Our target is the BPL/LPL catalytic domain-containing protein from Myxococcia, and its sequence is: MTRSYTIEDVEILPYSEDATMERALREQGDSFLCRVWEQPEFCIVMGKSGQLPKEIHIPNVVKDNVSVYRREGGGGTVVLAPGMLIISVAAHMRDPFSNMRYFKLIQQPIAECLQERGIANVSQKGISDLAVDGRKILGSSMRRRGTFLLYQAVLLVRAERELFATYLPHPPKEPDYREGRGHGDFTVSLEELGLRDTPAELAEHLQASIPSRMSGLLEDDLCGPEQIKWLK
The binder is a 79-residue minibinder, and the design we started from reads: MPVEDFTREQRRKAFEDILAFGLDFNYDTLAPEDATEAEKIAAMILLLEKVIKDLEEEGNEELLEKAKKALEEARERAR

The two are predicted to dock like this:
Amino acid sequence: MTRSYTIEDVEILPYSEDATMERALREQGDSFLCRVWEQPEFCIVMGKSGQLPKEIHIPNVVKDNVSVYRREGGGGTVVLAPGMLIISVAAHMRDPFSNMRYFKLIQQPIAECLQERGIANVSQKGISDLAVDGRKILGSSMRRRGTFLLYQAVLLVRAERELFATYLPHPPKEPDYREGRGHGDFTVSLEELGLRDTPAELAEHLQASIPSRMSGLLEDDLCGPEQIKWLK
Amino acid sequence: MPVEDFTREQRRKAFEDILAFGLDFNYDTLAPEDATEAEKIAAMILLLEKVIKDLEEEGNEELLEKAKKALEEARERAR
């Protein structure tokens, strides 16, 4: 009962969704792809430079046999679970450096569609979050490699928010609007805000609605067909 | 495009991304796709050294302190 768990007790697996989106974009032969799906399994995903002891409660992860992945992009560590939606965007953008603007343009249709579904006062907070009344409903990250852009967001439709603190210590870096709050006080799910849609129903609505709005807002920055050909 | 060929404006934009998103964000953009991790770290260090010179010329003390902190972090990764 007093055994200490260490870094060596946790196997870190590669997170393959990044490669899946990039390959799908390449096979499509287009400069923009957006997919929305419900997370099928409970797991933890760390950013490229994440450090296990700082970002994960190792004993709880080992005790509960939770899978831990590492993605190639930066950002913080997240819990993924059924009831959360993944919103993933792969694109080729001519400018590698206007990324705060691209976060805004990608997230604007997401916020608008949530408001159309009855979630009032969705706003961008921090660098890449969406929040309602100061509580995070969506966190996201972005990876750039030349013109390639991968955006991935986690939207909390239904969530056992107390589970976040079971596996995640307070993050080593936090946005100012968090104000030191623990995971359960800082986040909120759309169900708790009154959303009646199931995760599957919301995923279907978002998949139908946000890709054309996103690509429309990004139109002037997306690489054209000839530019994509040159990149290969 | 190698970091040596960045304009001042491109260097500033890359630095602003580092401030907003951390060193990992621009890592793969600053070096060729087939660069080793050591080469990517070296490109980041070169960028930050040039940004520091830009900021010294401008006299922007707040950003200069942030750039120096980012450079120290990048050098730590290179060790």
Every structure I describe, and every gain, loss or draw, is a computational estimate; nothing here was measured.

The first design carried two substitutions, glutamate 33 to glutamine and glutamate 37 to lysine. Glu33, in a binder loop, formed a salt bridge with the target's Arg145 and lay against it. Glu37, on the third helix, only grazed the target's Lys48. Compared with the template, the pair was predicted to preserve affinity for the target. Gln33 stayed on Arg145 with a hydrogen bond in place of the salt bridge, while Lys37 had no lasting contact. Perhaps a polar partner was enough for Arg145. The template stayed as it was.

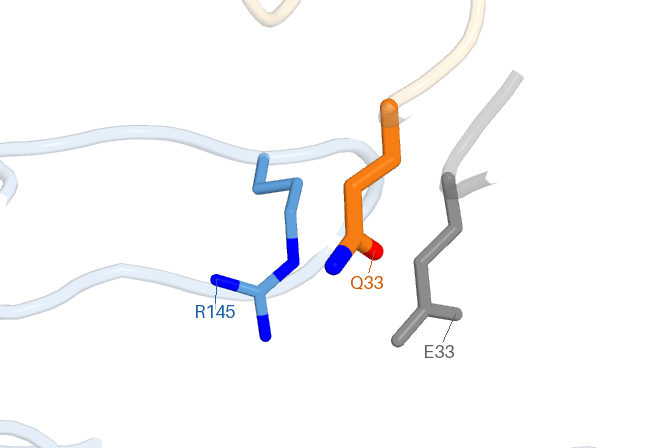
Glutamate 33 to glutamine, with the old side chain in gray, the new one in orange and the target's Arg145 in blue. Only one of the repeated predictions is pictured each time, with dashes for its possible hydrogen bonds; only those that persist from model to model count as bonds in the text.

Next we assessed alanine 20 to phenylalanine together with phenylalanine 25 to lysine. Ala20, on the first helix, sat against the target's Met100 and Ile127. Phe25, on the second, covered Asn99, Met142 and Arg144. The binder was predicted to underperform the template. Phe20 kept its predecessor's neighbors, but Lys25 ended up near Gly74 and Gly75, touching them only lightly. The likely reason is that a charged chain could not replace the greasy contacts of Phe25, though the two changes were not separated. We kept the old template.

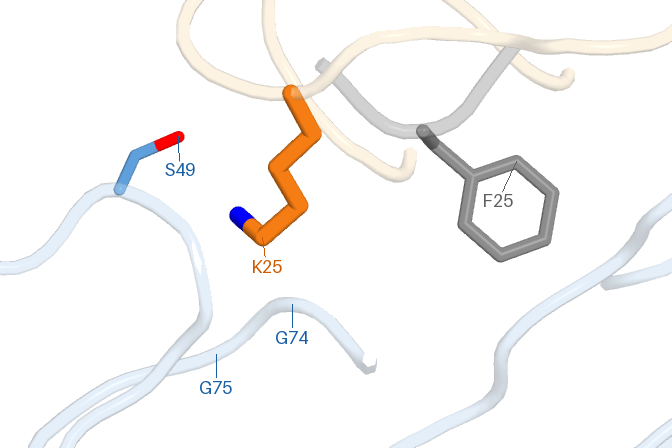
Phenylalanine 25 to lysine, with the old binder laid onto the new pose and the target's Ser49, Gly74 and Gly75 drawn.

Let's talk about threonine 29 to isoleucine. Thr29, on the second helix, made a side-chain hydrogen bond to the backbone of the target's Arg144. By prediction, the substitution didn't change binding to the target. Ile29 gave up that hydrogen bond but rested against Arg144 instead, and Lys13 of the binder lost its salt bridge with the target's Asp95. One reading is that the new nonpolar contact made up for the lost polar ones. The template was unchanged.

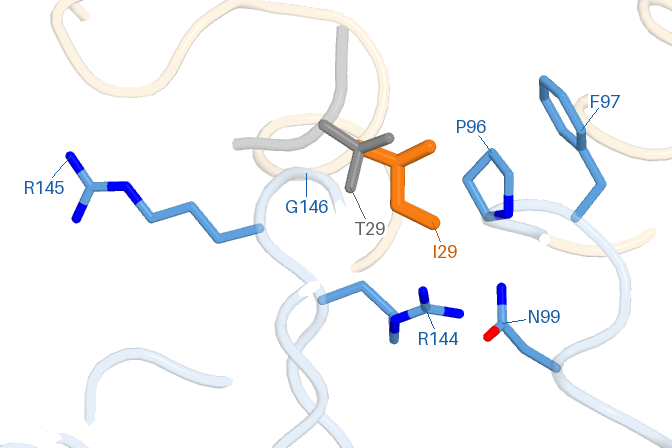
Threonine 29 to isoleucine, beside the target's Pro96, Phe97, Asn99, Arg144, Arg145 and Gly146.

Then we logged alanine 14 to threonine with alanine 20 to proline, both on the first helix. Ala14 touched the target's Phe97, and Ala20 again lay on Met100 and Ile127. Predicted affinity for the target: worsened. The model could not place either new residue reliably, so there are no contacts to interpret. Proline is known to disrupt helices, which may be the cause, but Thr14 was never tested alone. Neither change went forward.

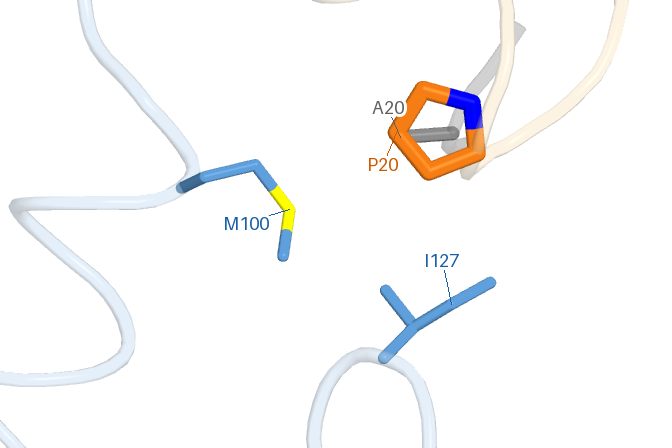
Alanine 20 to proline, with the target's Met100 and Ile127 drawn.

The following design isolated position 14, with alanine 14 to glycine. Ala14 was the small residue against the target's Phe97. After the substitution, the binder was predicted to hold on to the target about as tightly as the template did. Gly14 made only slight contact with Phe97, and Arg77 of the binder lost a hydrogen bond to the target's Ser49. Losing one methyl group probably cost little here. The template stayed put.

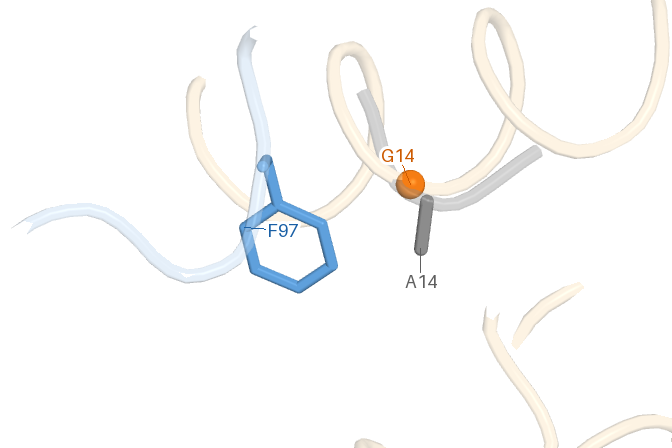
Alanine 14 to glycine, next to the target's Phe97.

Now a charge reversal, lysine 13 to glutamate. Lys13, on the first helix, paired with the target's Asp95 and also lay along Phe97. Compared with the template, this was predicted to preserve affinity for the target. Glu13 faced Asp95 with the same negative charge, normally unfavorable, yet it kept its contact with Phe97. That suggests the salt bridge had contributed little. We did not carry the change forward.

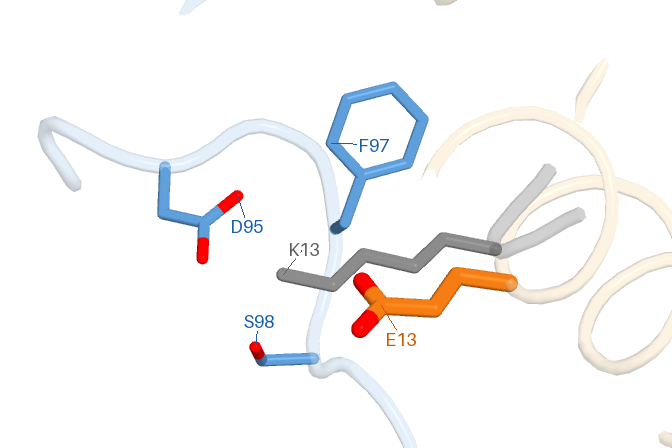
Lysine 13 to glutamate, with the target's Asp95, Phe97 and Ser98 drawn.

We assessed asparagine 26 to glutamine, on the second helix. Asn26 had no steady contact with the target. The binder was predicted to outperform the template. Oddly, Gln26 had no steady contact either. Elsewhere, Met1 of the binder gained Phe97, while Lys13 lost its salt bridge with Asp95, Ala14 lost Phe97 and Glu33 lost its salt bridge with Arg145. These contacts don't explain the gain. Still, Gln26 became part of the new template.

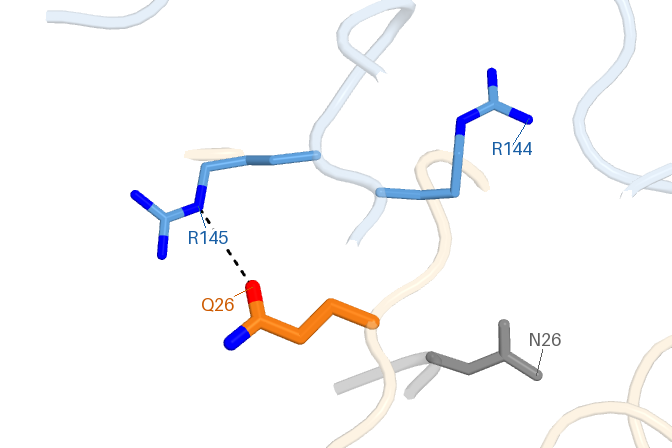
Asparagine 26 to glutamine, with the target's Arg144 and Arg145 drawn.

Let's talk about lysine 13 to methionine and arginine 77 to tyrosine. In this template Lys13 still rested on the target's Phe97, and Arg77, on the last helix, hydrogen-bonded to Ser49. The pair was predicted to hurt binding to the target. Met13 covered both Phe97 and Ser98, Tyr77 merely brushed Ser49, and Glu33 regained its salt bridge with Arg145. The Arg77 hydrogen bond had disappeared before without a penalty, so the contacts leave this drop unexplained. The template remained.

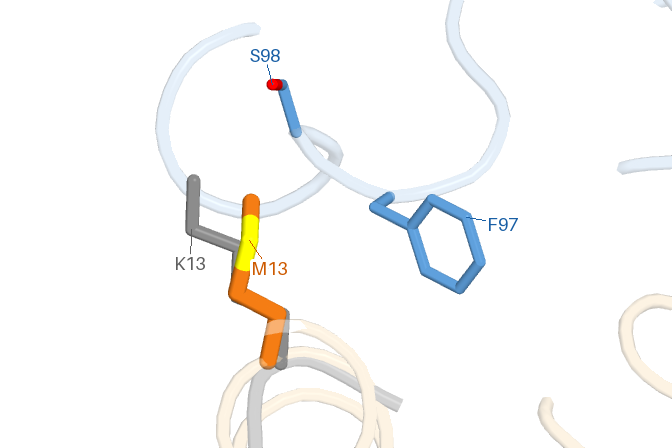
Lysine 13 to methionine, with the target's Phe97 and Ser98 drawn.

Logged next: aspartate 17 to asparagine and threonine 29 to alanine. Asp17, on the first helix, was hydrogen-bonded to the target's Asn99 and lay against it; Thr29 by now only skimmed Pro96. Predicted affinity for the target: improved. The binder shifted its pose. Asn17 reached the backbone of Phe97 with a side-chain hydrogen bond, and Ala29 settled on Arg144, its backbone bonded to that of Gly146. Met1 moved to Trp230, and Lys13 hydrogen-bonded to Ser98. A smaller residue 29 may have allowed a closer fit, but we can't divide the credit. Both substitutions joined the template.

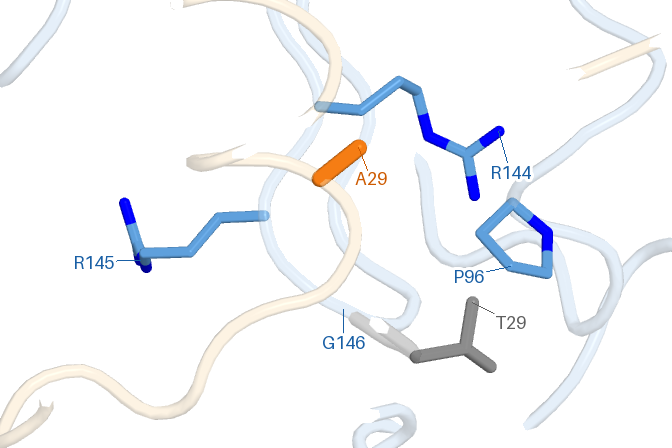
Threonine 29 to alanine, with the old binder laid onto the new pose and the target's Pro96, Arg144, Arg145 and Gly146 drawn.

We then changed valine 3 to proline and alanine 29 to leucine. Val3, in the leading loop, just met the target's Leu231; Ala29 had the Arg144 and Gly146 contacts I just described. After these substitutions, the binder was predicted to hold on to the target far more loosely than the template did. Leu29 spread over Pro96 and Arg144, but the backbone bond to Gly146 was gone, the pose moved, and Leu30 lost Pro96 and Phe97. Added bulk at 29 may have pushed the helix away, with Pro3 a possible contributor. The template stood.

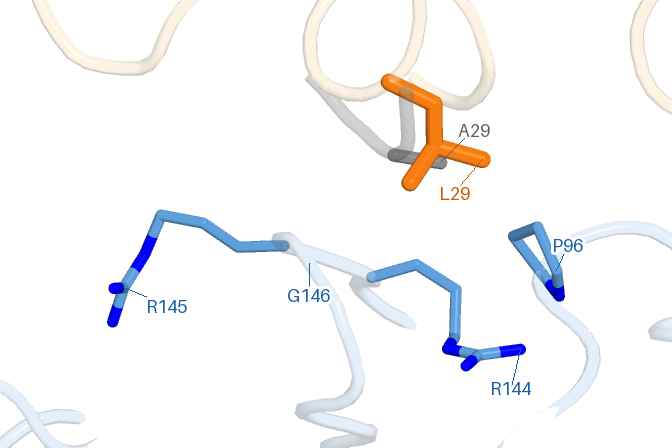
Alanine 29 to leucine, with the target's Pro96, Arg144, Arg145 and Gly146 drawn.

Leucine at 29 came back, this time as lysine 13 to leucine plus alanine 29 to leucine. Lys13 now touched Phe97 and hydrogen-bonded to Ser98 on the target. Compared with the template, the pair was predicted to reduce affinity for the target. Leu13 kept Phe97 but could not form the hydrogen bond, and Leu29 again lost the backbone bond to Gly146 as the pose shifted. Bulk at 29 is again a plausible culprit, alongside the lost polar contact at 13. Neither was kept.

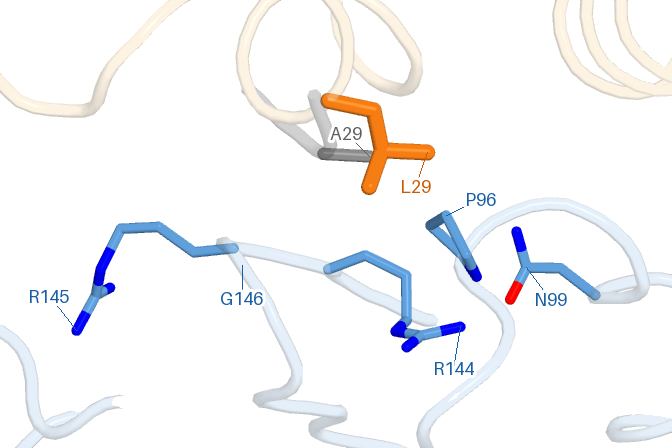
Alanine 29 to leucine, with the target's Pro96, Asn99, Arg144, Arg145 and Gly146 drawn.

We assessed glutamine 10 to leucine and phenylalanine 21 to isoleucine. Gln10, on the first helix, lay on the target's Phe97; Phe21, in the loop after it, filled in against Met100, Phe103 and Ile127. The binder was predicted to underperform the template. Leu10 added Trp230 to its contacts, but Ile21 turned toward Asn99, Phe103, Met142 and Arg144, leaving Met100 and Ile127. The differently shaped side chain may have filled that spot less well. The template held.

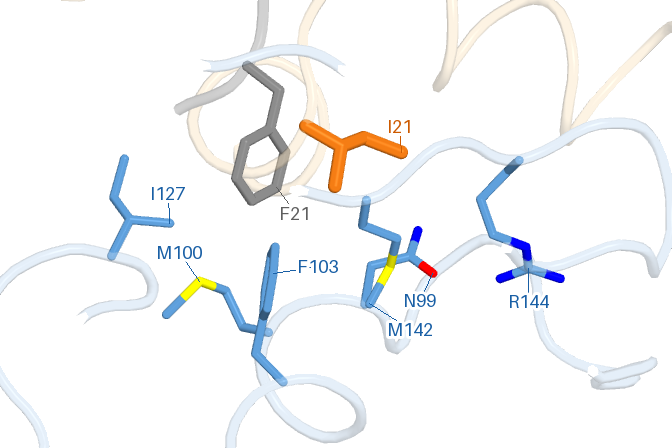
Phenylalanine 21 to isoleucine, with the target's Asn99, Met100, Phe103, Ile127, Met142 and Arg144 drawn.

Let's talk about glutamine 26 to glutamate. Gln26 now lightly touched the target's Pro96. The swap was predicted to hurt binding to the target. Glu26 had no steady contact, and the binder's Met1 and Leu30 both let go of Trp230, with Leu30 leaving Leu231 too. The new negative charge is the obvious suspect, though how it would loosen those neighbors isn't clear. Gln26 stayed.

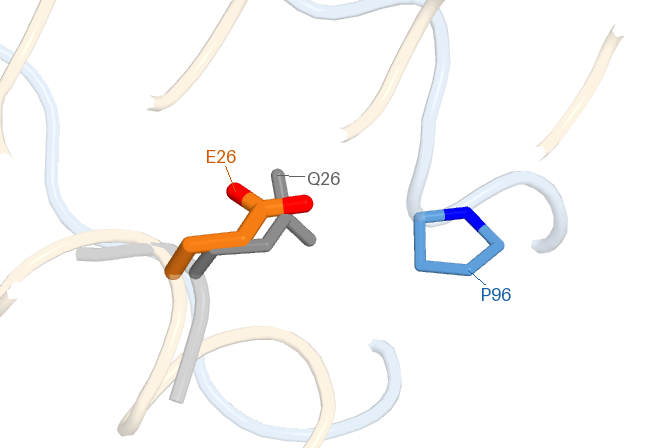
Glutamine 26 to glutamate, with the target's Pro96 drawn.

Logged: valine 3 to methionine with alanine 31 to methionine. Both old residues, in binder loops, made only marginal contact with the target's Leu231. Predicted affinity for the target: maintained. Both methionines now lay against Leu231, so extra nonpolar contact at this edge seemingly bought nothing. We left the template alone.

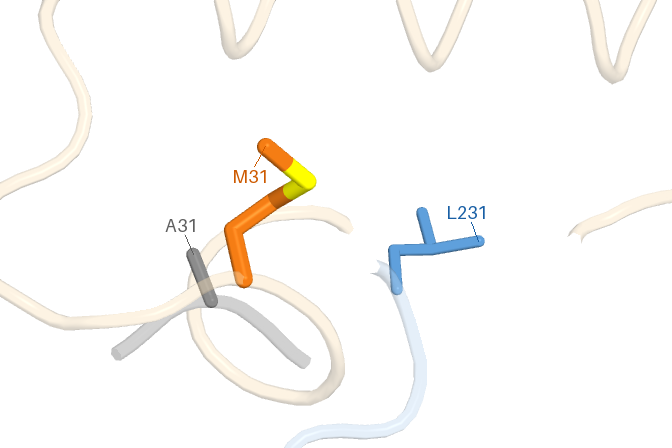
Alanine 31 to methionine, with the target's Leu231 drawn.

Another pair: glutamine 10 to threonine and leucine 30 to arginine. Gln10 sat on the target's Phe97, while Leu30, on the second helix, was buried among Pro96, Phe97, Trp230 and Leu231. After the change, the binder was predicted to hold on to the target much more loosely than the template did. Thr10 kept Phe97; Arg30 kept only Phe97 of its four neighbors. A charged residue probably suits that greasy pocket poorly. The template survived.

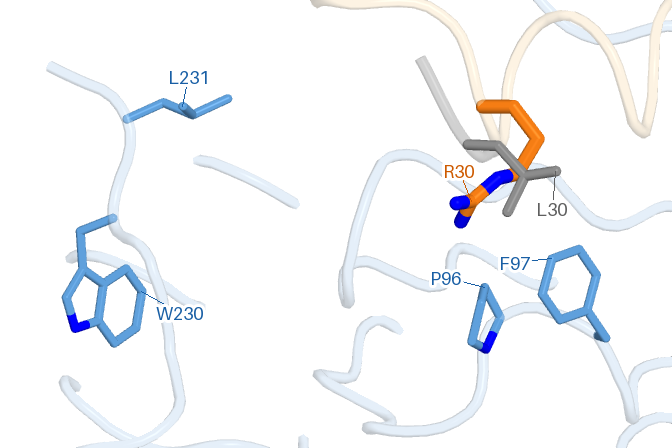
Leucine 30 to arginine, with the target's Pro96, Phe97, Trp230 and Leu231 drawn.

Alanine 14 to glycine then returned, joined by phenylalanine 21 to leucine. Ala14 touched the target's Phe97, and Phe21 contacted Met100, Phe103 and Ile127. Compared with the template, the pair was predicted to enhance affinity for the target. Gly14 barely reached Phe97. Leu21 kept Met100 and Phe103, and Ala20 regained Met100. Leucine may simply fit better there, but the pair was not split. Both went into the template.

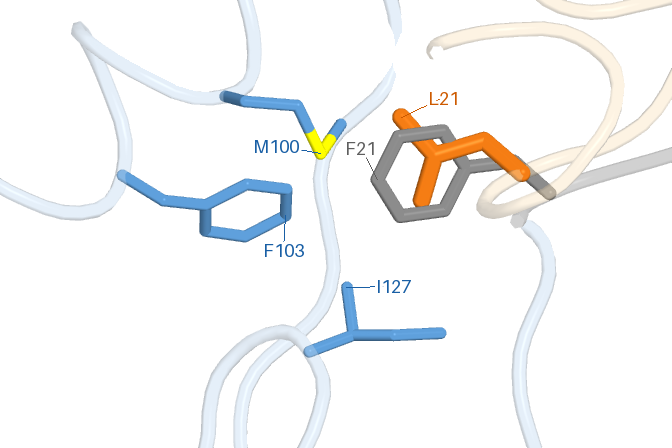
Phenylalanine 21 to leucine, with the target's Met100, Phe103 and Ile127 drawn.

Finally, we assessed asparagine 17 to aspartate and aspartate 28 to asparagine. Asn17 hydrogen-bonded to the backbone of the target's Phe97 and lay on Asn99; Asp28 had a backbone-to-backbone bond with Gly146. The binder was predicted to fall far short of the template. Asp17 bonded to Asn99 instead, and Asn28 had only faint contacts, including Lys48 and Arg145. Losing a negative charge near those positive residues may have hurt, as may losing the Phe97 bond. Neither was adopted.

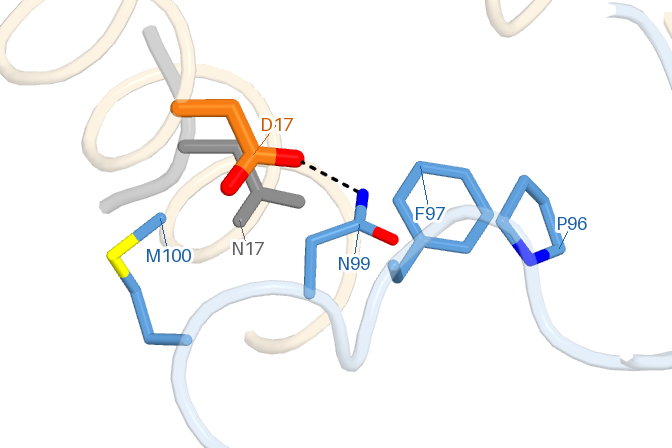
Asparagine 17 to aspartate, with the target's Pro96, Phe97, Asn99 and Met100 drawn.

That leaves the design with Gly14, Asn17, Leu21, Gln26 and Ala29 as the best, predicted to bind far more tightly than the start: MPVEDFTREQRRKGFENILALGLDFQYDALAPEDATEAEKIAAMILLLEKVIKDLEEEGNEELLEKAKKALEEARERAR

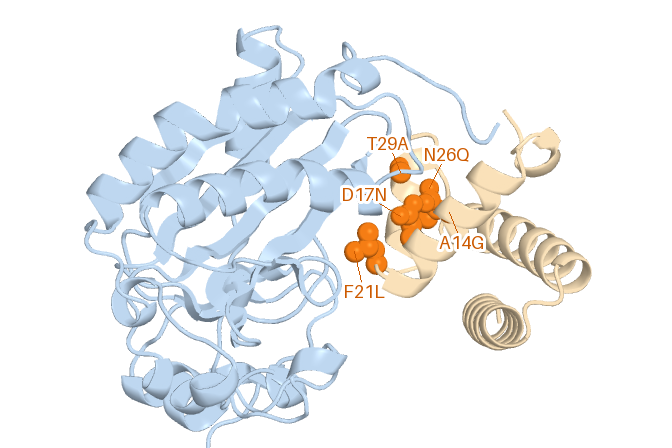
The whole final complex, with the target in pale blue, the binder in pale orange and the side chains that differ from the start as orange spheres.

So what does this target want from a binder? The predictions favor a nonpolar surface against Pro96, Phe97, Trp230 and Leu231, with Leu30 at its center and Met1 and Phe6 alongside; arginine at 30 came with a large loss. They favor leucine at 21, facing Met100 and Phe103, over isoleucine, although each arrived with a partner. Phe25 should probably stay aromatic rather than become lysine, and Ala20 should stay small and out of proline's reach.

Among polar positions, glutamine at 26 has the clearest support, beating both asparagine and glutamate in single swaps. Asparagine at 17, bonded to the backbone of Phe97, and aspartate at 28 look worth keeping, but both rest on paired changes. At 29, alanine looks best in the final pose: leucine lost twice, in pairs, though isoleucine was harmless in the earlier one. Lysine at 13 is a sensible default; glutamate was neutral early on, and the nonpolar swaps lost only in company. Positions 3, 31, 33 and 37 look forgiving, apart from the unresolved proline at 3. Above all, the predictions favor protecting the nonpolar center before decorating the edges.